The starting design was a nanobody (VHH) modelled against strands and loops of a STAS domain-containing protein from Bdellovibrio. Structures and outcomes alike were computed: each verdict came from rating a predicted interface, not from an experiment.

Target sequence: MSVKVDHVILKDQNLARVSLAGLLENDEKALTELAIPAALDLHLHLEQLRGINSLGVRAFVNWSSKLKNPKIMIHDAPKAFVDQINMVDGFLPPQTRMRSFFVPYYSEATGEETQVQFTIGINFYLYEGQWKFSFPEVHDSRGNLMSVDIQPERYFRFLNKMK

Starting nanobody: QVQLVESGGGSVQAGGSLRLSCAASGYTFSIDLMAWFRQAPGKGDERVAVILLDDGRTNYADSVKGRFTISQDNAKNTVYLQMNSLKPEDTALYYCASNELFLPPSSYYNWGQGTQVTVSS

A model of the two together, with the target as the first chain:
């Protein structure tokens, strides 16, 4: 039930990779006990994170607000994580940038759901002070076009915090 | 700073091919992606193609899909745009851009001066 936290130091790349899997709850100790040198870049991989509850939000903010790593990059943030960025001021330190996150799509025809990876510079990028988006066409198992399962004006709002 | 220099533009008949190059120099180790844009007369800018330098993922504008290919030579900090089956509507100033995600403020492109492509009927 609790979050699984792993890390690896990639000396040849001057970075630390941290991976979170499962449900982030009252897990502050697991986060703060990570031995991550502050001089390294930090890459946070979230593709296996299934959820965050209110205790998890507090735990994450307490940990993340103290990070001094010069660059922080988020990989594959699920909707549950993106929602927290949108709802909680200060959820992430200011040196944080988004490499990729998931946008849920659904098929009205079949009820199928899928998570579509949006990647910086491919699916979203900043042009003349404004975010531009490229939405992939995704088809369900029967060939029907799927639709985004979010309101773009609300879901993508977090990007304005990362300009 | 990063300097981007385009080459390979010119005039070609419809149905022909051209290959554009964009060489990056200067402080290039922080470049995360490179892209080609074009500016046709009387129209806004269009992102034609983009490549993510670390894993090679690409994306194309619908107007060029299947005809244009972006590729990279990381040893030379150079990207290419192979343009096949050219049409008169491909006539534009083509210019490259780079993105450096970790420079504050992030996500700005560095821009080249451009190279003209003219496609005649």
């Amino acid at each position: 039930m609790s979050v699984k936290v792993d890390h690896v130091i990639l000396k040849d790349q001057n970075l630390a990779r941290v991976s979170l899997a499962g449900l982030l709850e009252n897990d502050e100790k697991a986060l703060t006990e990570l031995a991550i040198p502050a001089a390294l870049d930090l890459h946070l991989h979230l593709e296996q994170l299934r959820g965050i509850n209110s205790l998890g939000v507090r735990a994450f903010v307490n940990w993340s607000s103290k990070l001094k790593n010069p660059k922080i990059m988020i990989h594959d943030a699920p909707k549950a994580f993106v929602d927290q960025i949108n709802m909680v001021d200060g959820f992430l330190p200011p040196q944080t940038r988004m490499r990729s996150f998931f946008v849920p799509y659904y098929s009205e025809a079949t009820g199928e759901e899928t998570q579509v990876q949006f990647t910086i510079g491919i699916n979203f990028y900043l042009y003349e002070g404004q975010w531009k988006f490229s939405f992939p066409e995704v088809h369900d198992s029967r060939g029907n076009l799927m639709s985004v399962d979010i309101q773009p004006e609300r879901y993508f709002r977090f990007l304005n915090k990362m300009k | 700073q990063v300097q981007l220099v385009e080459s390979g533009g010119g005039s070609v008949q419809a149905g022909g091919s051209l290959r554009l190059s964009c060489a990056a120099s200067g402080y290039t180790f922080s470049i995360d992606l490179m892209a080609w844009f074009r500016q046709a007369p009387g129209k806004g800018d269009e992102r034609v193609a983009v490549i993510l330098l670390d894993d090679g993922r690409t994306n194309y504008a619908d107007s060029v899909k299947g005809r244009f290919t972006i590729s990279q030579d990381n040893a030379k900090n150079t990207v290419y745009l192979q343009m096949n089956s050219l049409k008169p509507e491909d006539t534009a100033l083509y210019y490259c851009a780079s993105n450096e995600l970790f420079l504050p403020p992030s996500s700005y492109y560095n821009w080249g001066q451009g190279t003209q492509v003219t496609v005649s009927s």

With each chain numbered sequentially, the binder's framework residues Phe37, Asp45 and Trp111 gathered around target Tyr127, while binder Arg47 hydrogen-bonded to the backbone of target Gly121 and Ile122. Asp54 and Asp55 of CDR2 formed salt bridges with target Arg99, and Leu101 and Phe102 of CDR3 rested against target Met73. Each mutant was compared with the parent sequence, the best design at that point.

## Mutant 1: CDR2 and CDR3

Combining p.Leu52Thr and p.Asp54Phe in CDR2 with p.Leu101Phe in CDR3 gave a large predicted loss. The complex could not be modelled reliably. Removing the Asp54 salt bridge to target Arg99, or crowding Leu101's place against target Met73 and Ile120, could have been responsible, but no mutation was isolated.

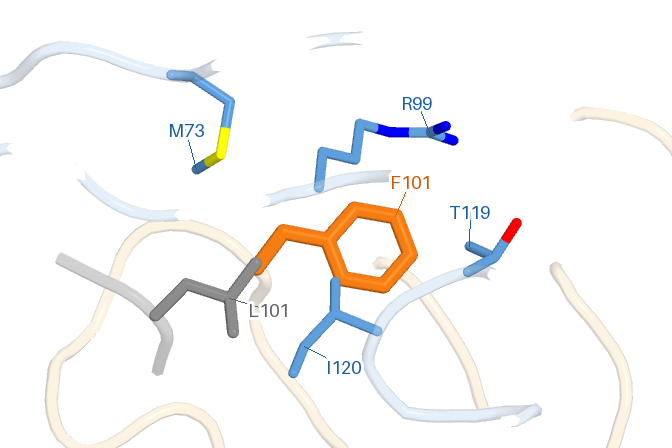
The site of p.Leu101Phe, with the old side chain gray, the new one orange, and target Met73, Arg99, Thr119 and Ile120 blue. Each close-up shows one of several predicted models, with close polar atoms joined by dashes; the text follows the consensus of the predictions, so the two can differ.

## Mutant 2: position 109

With p.Tyr109Ser in CDR3, the modelled interaction got weaker. The tyrosine had leaned against target Tyr125, and the mutant had no dependable placement. This parent sequence may have relied on that aromatic contact.

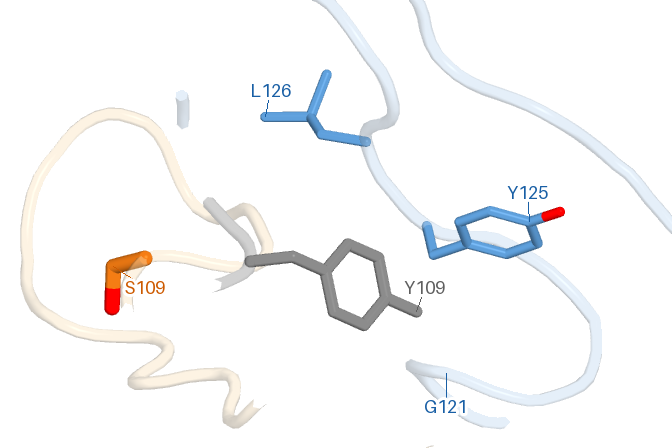
p.Tyr109Ser beside target Gly121, Tyr125 and Leu126.

## Mutant 3: position 99

The CDR3 mutation p.Asn99Phe was predicted to boost binding greatly and was carried forward. Asparagine had no steady partner, and phenylalanine only grazed target Ile120. However, binder Leu101 gained contact with target Arg97 and binder Tyr109 bonded to the backbone of target Leu126, while some contacts with target Gly121 and Ile122 were lost. The ring may have helped indirectly, by settling CDR3.

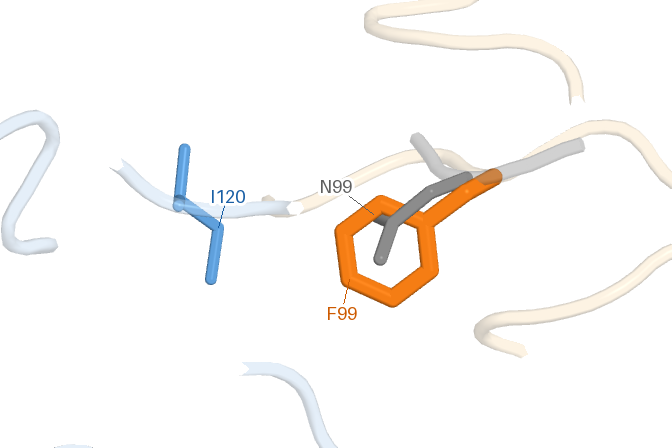
p.Asn99Phe next to target Ile120.

## Mutant 4: position 57

In CDR2, p.Arg57Tyr scored far below the parent sequence. Despite lying near the like charge of target Arg99, the arginine had hydrogen-bonded to target Gln117 and Thr119. A rigid tyrosine probably could not reproduce those bonds, although no trustworthy pose emerged to show this.

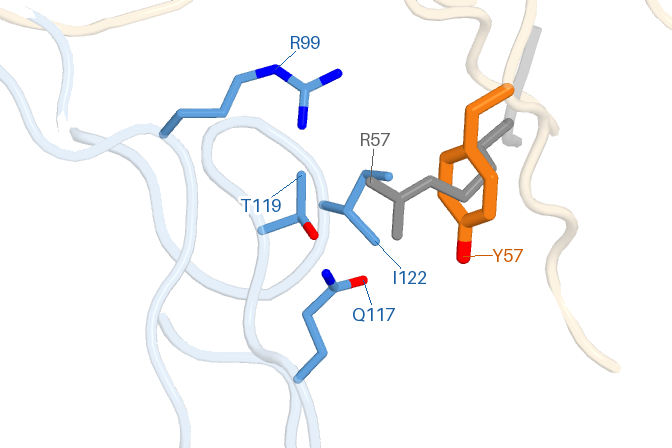
p.Arg57Tyr among target Arg99, Gln117, Thr119 and Ile122.

## Mutant 5: position 59

The CDR2 mutation p.Asn59Val was expected to reduce affinity. Both the polar amide and the branched hydrophobic side chain lay against target Ile122, so the contacts did not explain the loss.

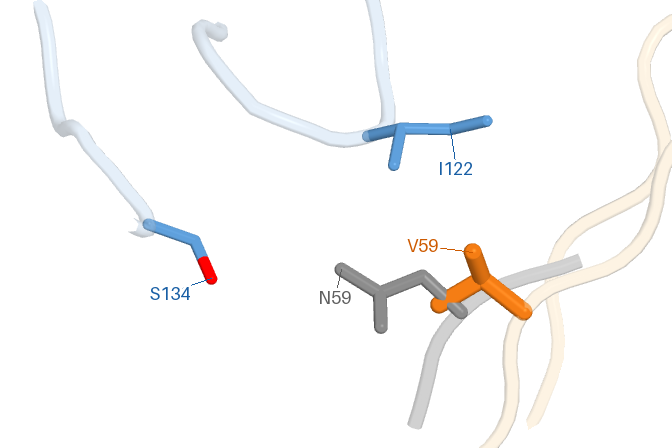
p.Asn59Val with target Ile122 and Ser134.

## Mutant 6: position 52

Introducing p.Leu52Phe into CDR2 brought a predicted loss. Leucine had touched target Ile122, and the larger ring also reached target Arg99 and Thr119. Meanwhile, binder Phe37 lost its contact with target Tyr127, binder Asp45 its hydrogen bond there, and binder Arg47 its contact with target Tyr125. The added bulk apparently cost the framework part of its grip.

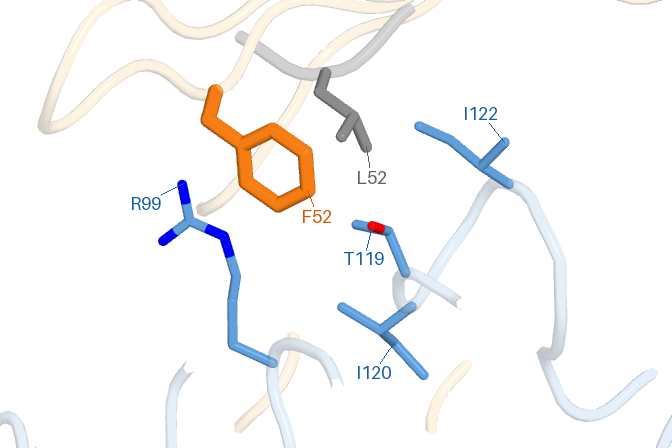
p.Leu52Phe facing target Arg99, Thr119, Ile120 and Ile122.

## Mutant 7: position 105

The CDR3 mutation p.Pro105Ile left predicted binding about level and was not kept. Isoleucine retained proline's contact with target Lys163 and added a hydrophobic one with target Leu126, to no evident benefit.

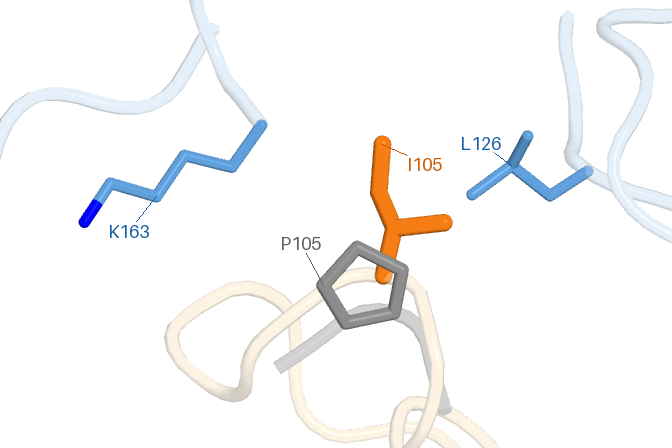
p.Pro105Ile near target Leu126 and Lys163.

## Mutant 8: position 102

After p.Phe102Gln in CDR3, the modelled interaction got much weaker. The ring had nestled against target Lys71, Ile72, Met73 and Arg97, and the mutant could not be placed with confidence. In this pose, polar glutamine was probably a poor substitute for a broad nonpolar surface.

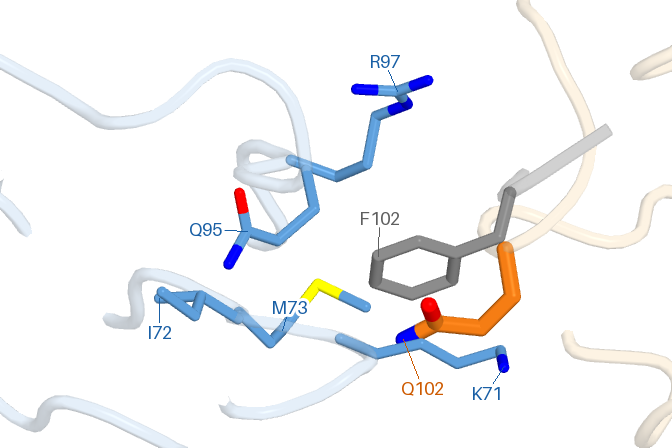
p.Phe102Gln with target Lys71, Ile72, Met73 and Arg97.

## Mutant 9: CDR2 and CDR3

Together, p.Leu52Gln and p.Asp54Tyr in CDR2 and p.Leu101Met in CDR3 were predicted to diminish binding sharply. The original residues had respectively touched target Ile122, paired with target Arg99, and lain against target Met73, Arg97 and Ile120. Lost charge or poorer hydrophobic fit may have mattered, but the uncertain model could not separate the causes.

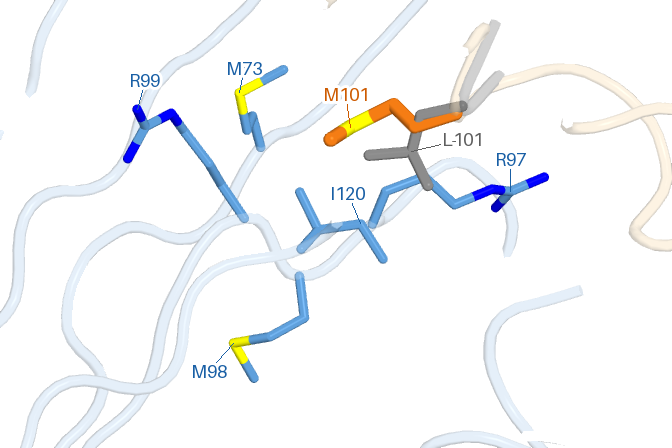
p.Leu101Met among target Met73, Arg97, Arg99 and Ile120.

## Mutant 10: position 50

The mutation p.Val50Leu in CDR2 produced a large predicted loss. Valine had only skimmed target Gly121 and Ile122, whereas leucine pressed against the latter. The same framework contacts with target Tyr125 and Tyr127 disappeared as with p.Leu52Phe, again suggesting that bulk here levered the framework away.

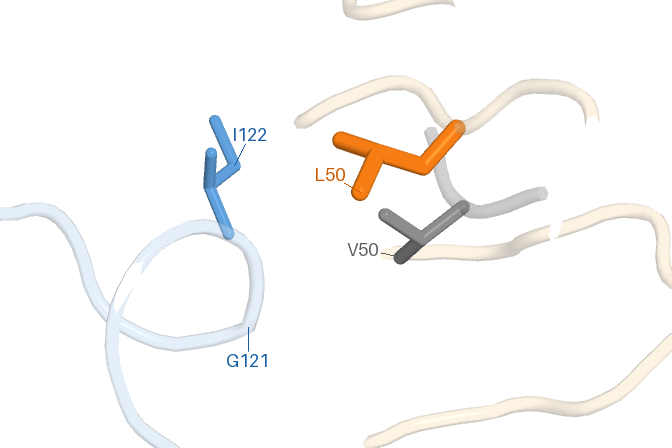
p.Val50Leu opposite target Gly121 and Ile122.

## Mutant 11: position 30

In CDR1, p.Ser30Thr scored below the parent sequence. Serine had brushed target Lys71, threonine found no steady partner, and binder Arg57 no longer rested on target Thr119. These small changes offered no clear explanation.

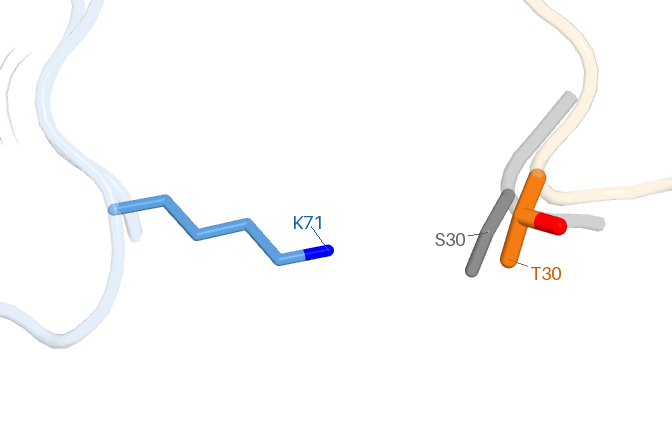
p.Ser30Thr near target Lys71.

## Mutant 12: along CDR3

The CDR3 trio p.Pro105Arg, p.Ser106Gly and p.Tyr109Ser gave a predicted gain, and this mutant became the parent sequence. The pose shifted. Gly106 made a backbone-to-backbone hydrogen bond with target Leu126, where serine had lacked a steady contact, while positions 105 and 109 let go of target Lys163 and Leu126 respectively.

Binder Leu33 now met target Gly121 and Ile122, and binder Phe37 reached target Tyr125. CDR2 gave up both salt bridges to target Arg99 and Leu52's contact with target Ile122. No single mutation could be credited, but p.Tyr109Ser, unfavorable alone earlier, was tolerated in this setting.

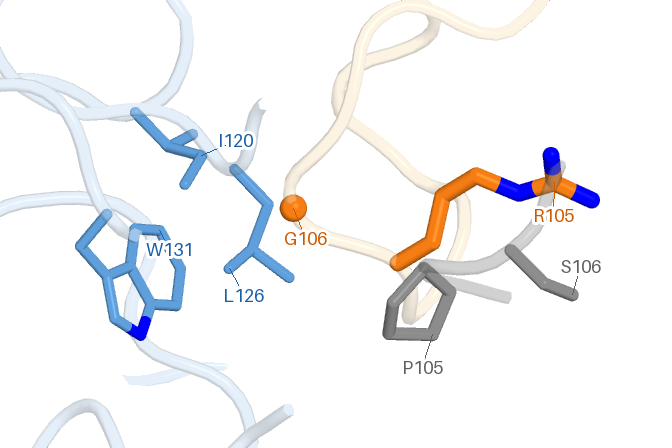
p.Ser106Gly and p.Pro105Arg with target Ile120, Leu126 and Trp131, the old binder overlaid on the new pose.

## Mutant 13: position 106

The CDR3 reversion p.Gly106Ser scored about the same, so glycine stayed. Serine preserved the backbone bond to target Leu126 and added contacts with that residue and target Trp131. The bond therefore did not seem to require glycine's flexibility.

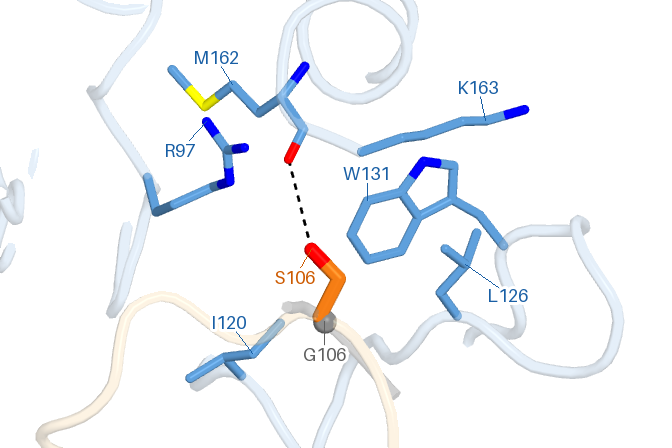
p.Gly106Ser with target residues including Arg97, Leu126 and Trp131.

## Mutant 14: position 33

The CDR1 mutation p.Leu33Ala was expected to reduce affinity. Leucine had covered target Gly121 and Ile122, while alanine scarcely reached the latter. Binder Val50 and Leu52 gained contact with target Ile122, but apparently could not replace the missing hydrophobic cover.

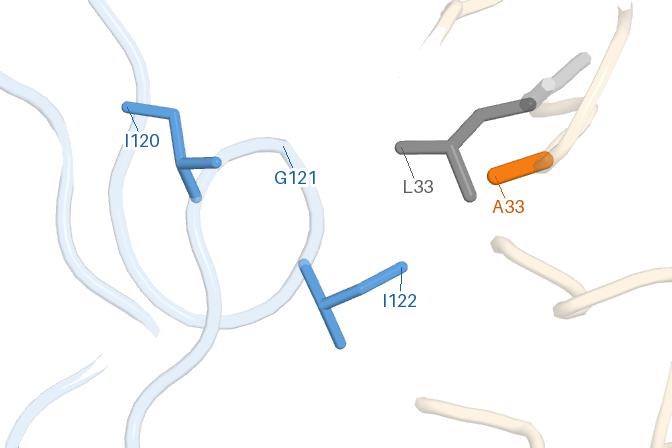
p.Leu33Ala against target Ile120, Gly121 and Ile122.

## Mutant 15: position 102

With p.Phe102Ser in CDR3, the modelled interaction got stronger, and the mutation joined the parent sequence. In the shifted pose, the ring had left its earlier site and touched only target His43, which may explain why it was now dispensable although p.Phe102Gln had fared badly. The backbone of Ser102 hydrogen-bonded to target Lys71. Binder Leu101 left target Ile120 and bonded through its backbone to target Arg99, suggesting that a smaller neighbor let the main chain approach.

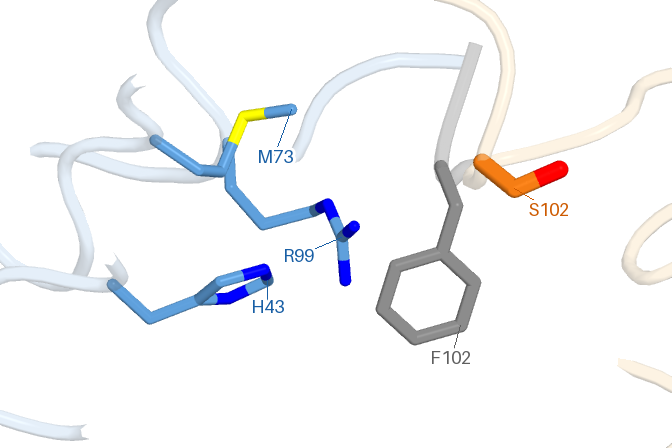
p.Phe102Ser with target His43, Met73 and Arg99.

## Mutant 16: along CDR3

Combining p.Phe99Asn, p.Leu101Val and p.Gly106Thr in CDR3 was predicted to diminish binding greatly. The original residues had respectively engaged target Ile120 and Gly121, target Arg99, and target Leu126, and no reliable pose remained. Losing the binder's Phe99 ring was a plausible cause given its earlier benefit, though the two beta-branched replacements may also have strained the loop.

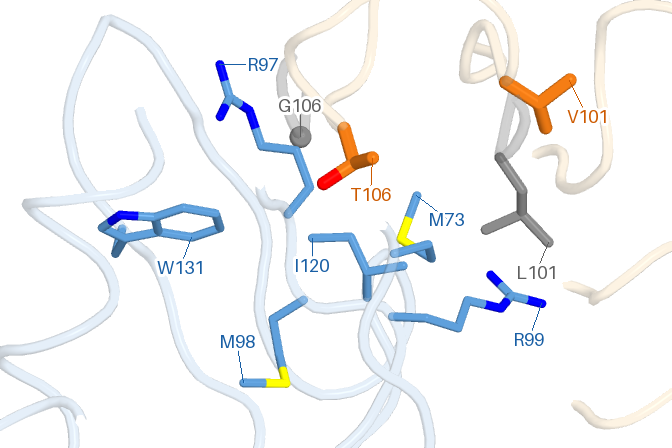
p.Gly106Thr and p.Leu101Val with target residues including Arg97, Arg99, Ile120 and Trp131.

## Mutant 17: position 100

In CDR3, p.Glu100Asp left predicted binding essentially unchanged and was not adopted. Neither acidic side chain held a steady contact with the target, consistent with its length mattering little.

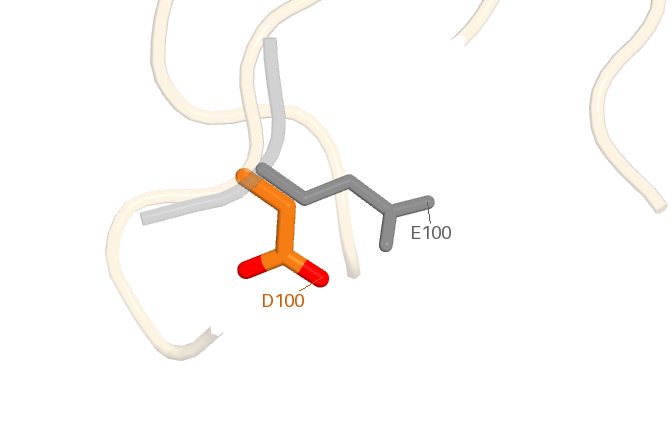
p.Glu100Asp, with no target residue close enough to draw.

## What the predictions favored

Mutant 15 was the best overall, scoring far above the start with a confidently predicted interface. It carried p.Asn99Phe, p.Phe102Ser, p.Pro105Arg, p.Ser106Gly and p.Tyr109Ser, all in CDR3.

Final nanobody: QVQLVESGGGSVQAGGSLRLSCAASGYTFSIDLMAWFRQAPGKGDERVAVILLDDGRTNYADSVKGRFTISQDNAKNTVYLQMNSLKPEDTALYYCASFELSLPRGSYSNWGQGTQVTVSS

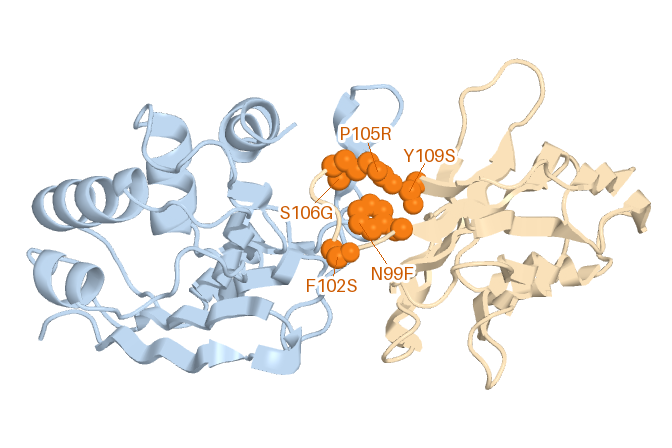
The final complex, with the target pale blue, the binder pale orange and side chains differing from the start as orange spheres.

The predictions favored a binder that held target Tyr125 and Tyr127 with its framework, using aromatic Phe37 and Trp111 alongside Asp45 and Arg47. The target loop from Ile120 to Ile122 suited hydrophobic cover from binder Leu33 and Phe99, with hydrogen bonds to its backbone from binder Arg47 and Tyr108. Nearby, polar binder Asn59 bonded to target Ser134.

Much of the remaining interface used the CDR3 backbone: binder positions 101, 102, 104 and 106 hydrogen-bonded to target Arg99, Lys71, Arg97 and Leu126 respectively. In the final pose, small residues suited this arrangement, with serine at 102 and glycine or serine at 106.

On the binder, the predictions argued against trimming Leu33 and, in the earlier pose, against added bulk at 50 or 52, threonine at 30, tyrosine at 57, valine at 59 or glutamine at 102. Extra contacts alone were a poor guide, especially when they came at the expense of the framework's hold on the two target tyrosines.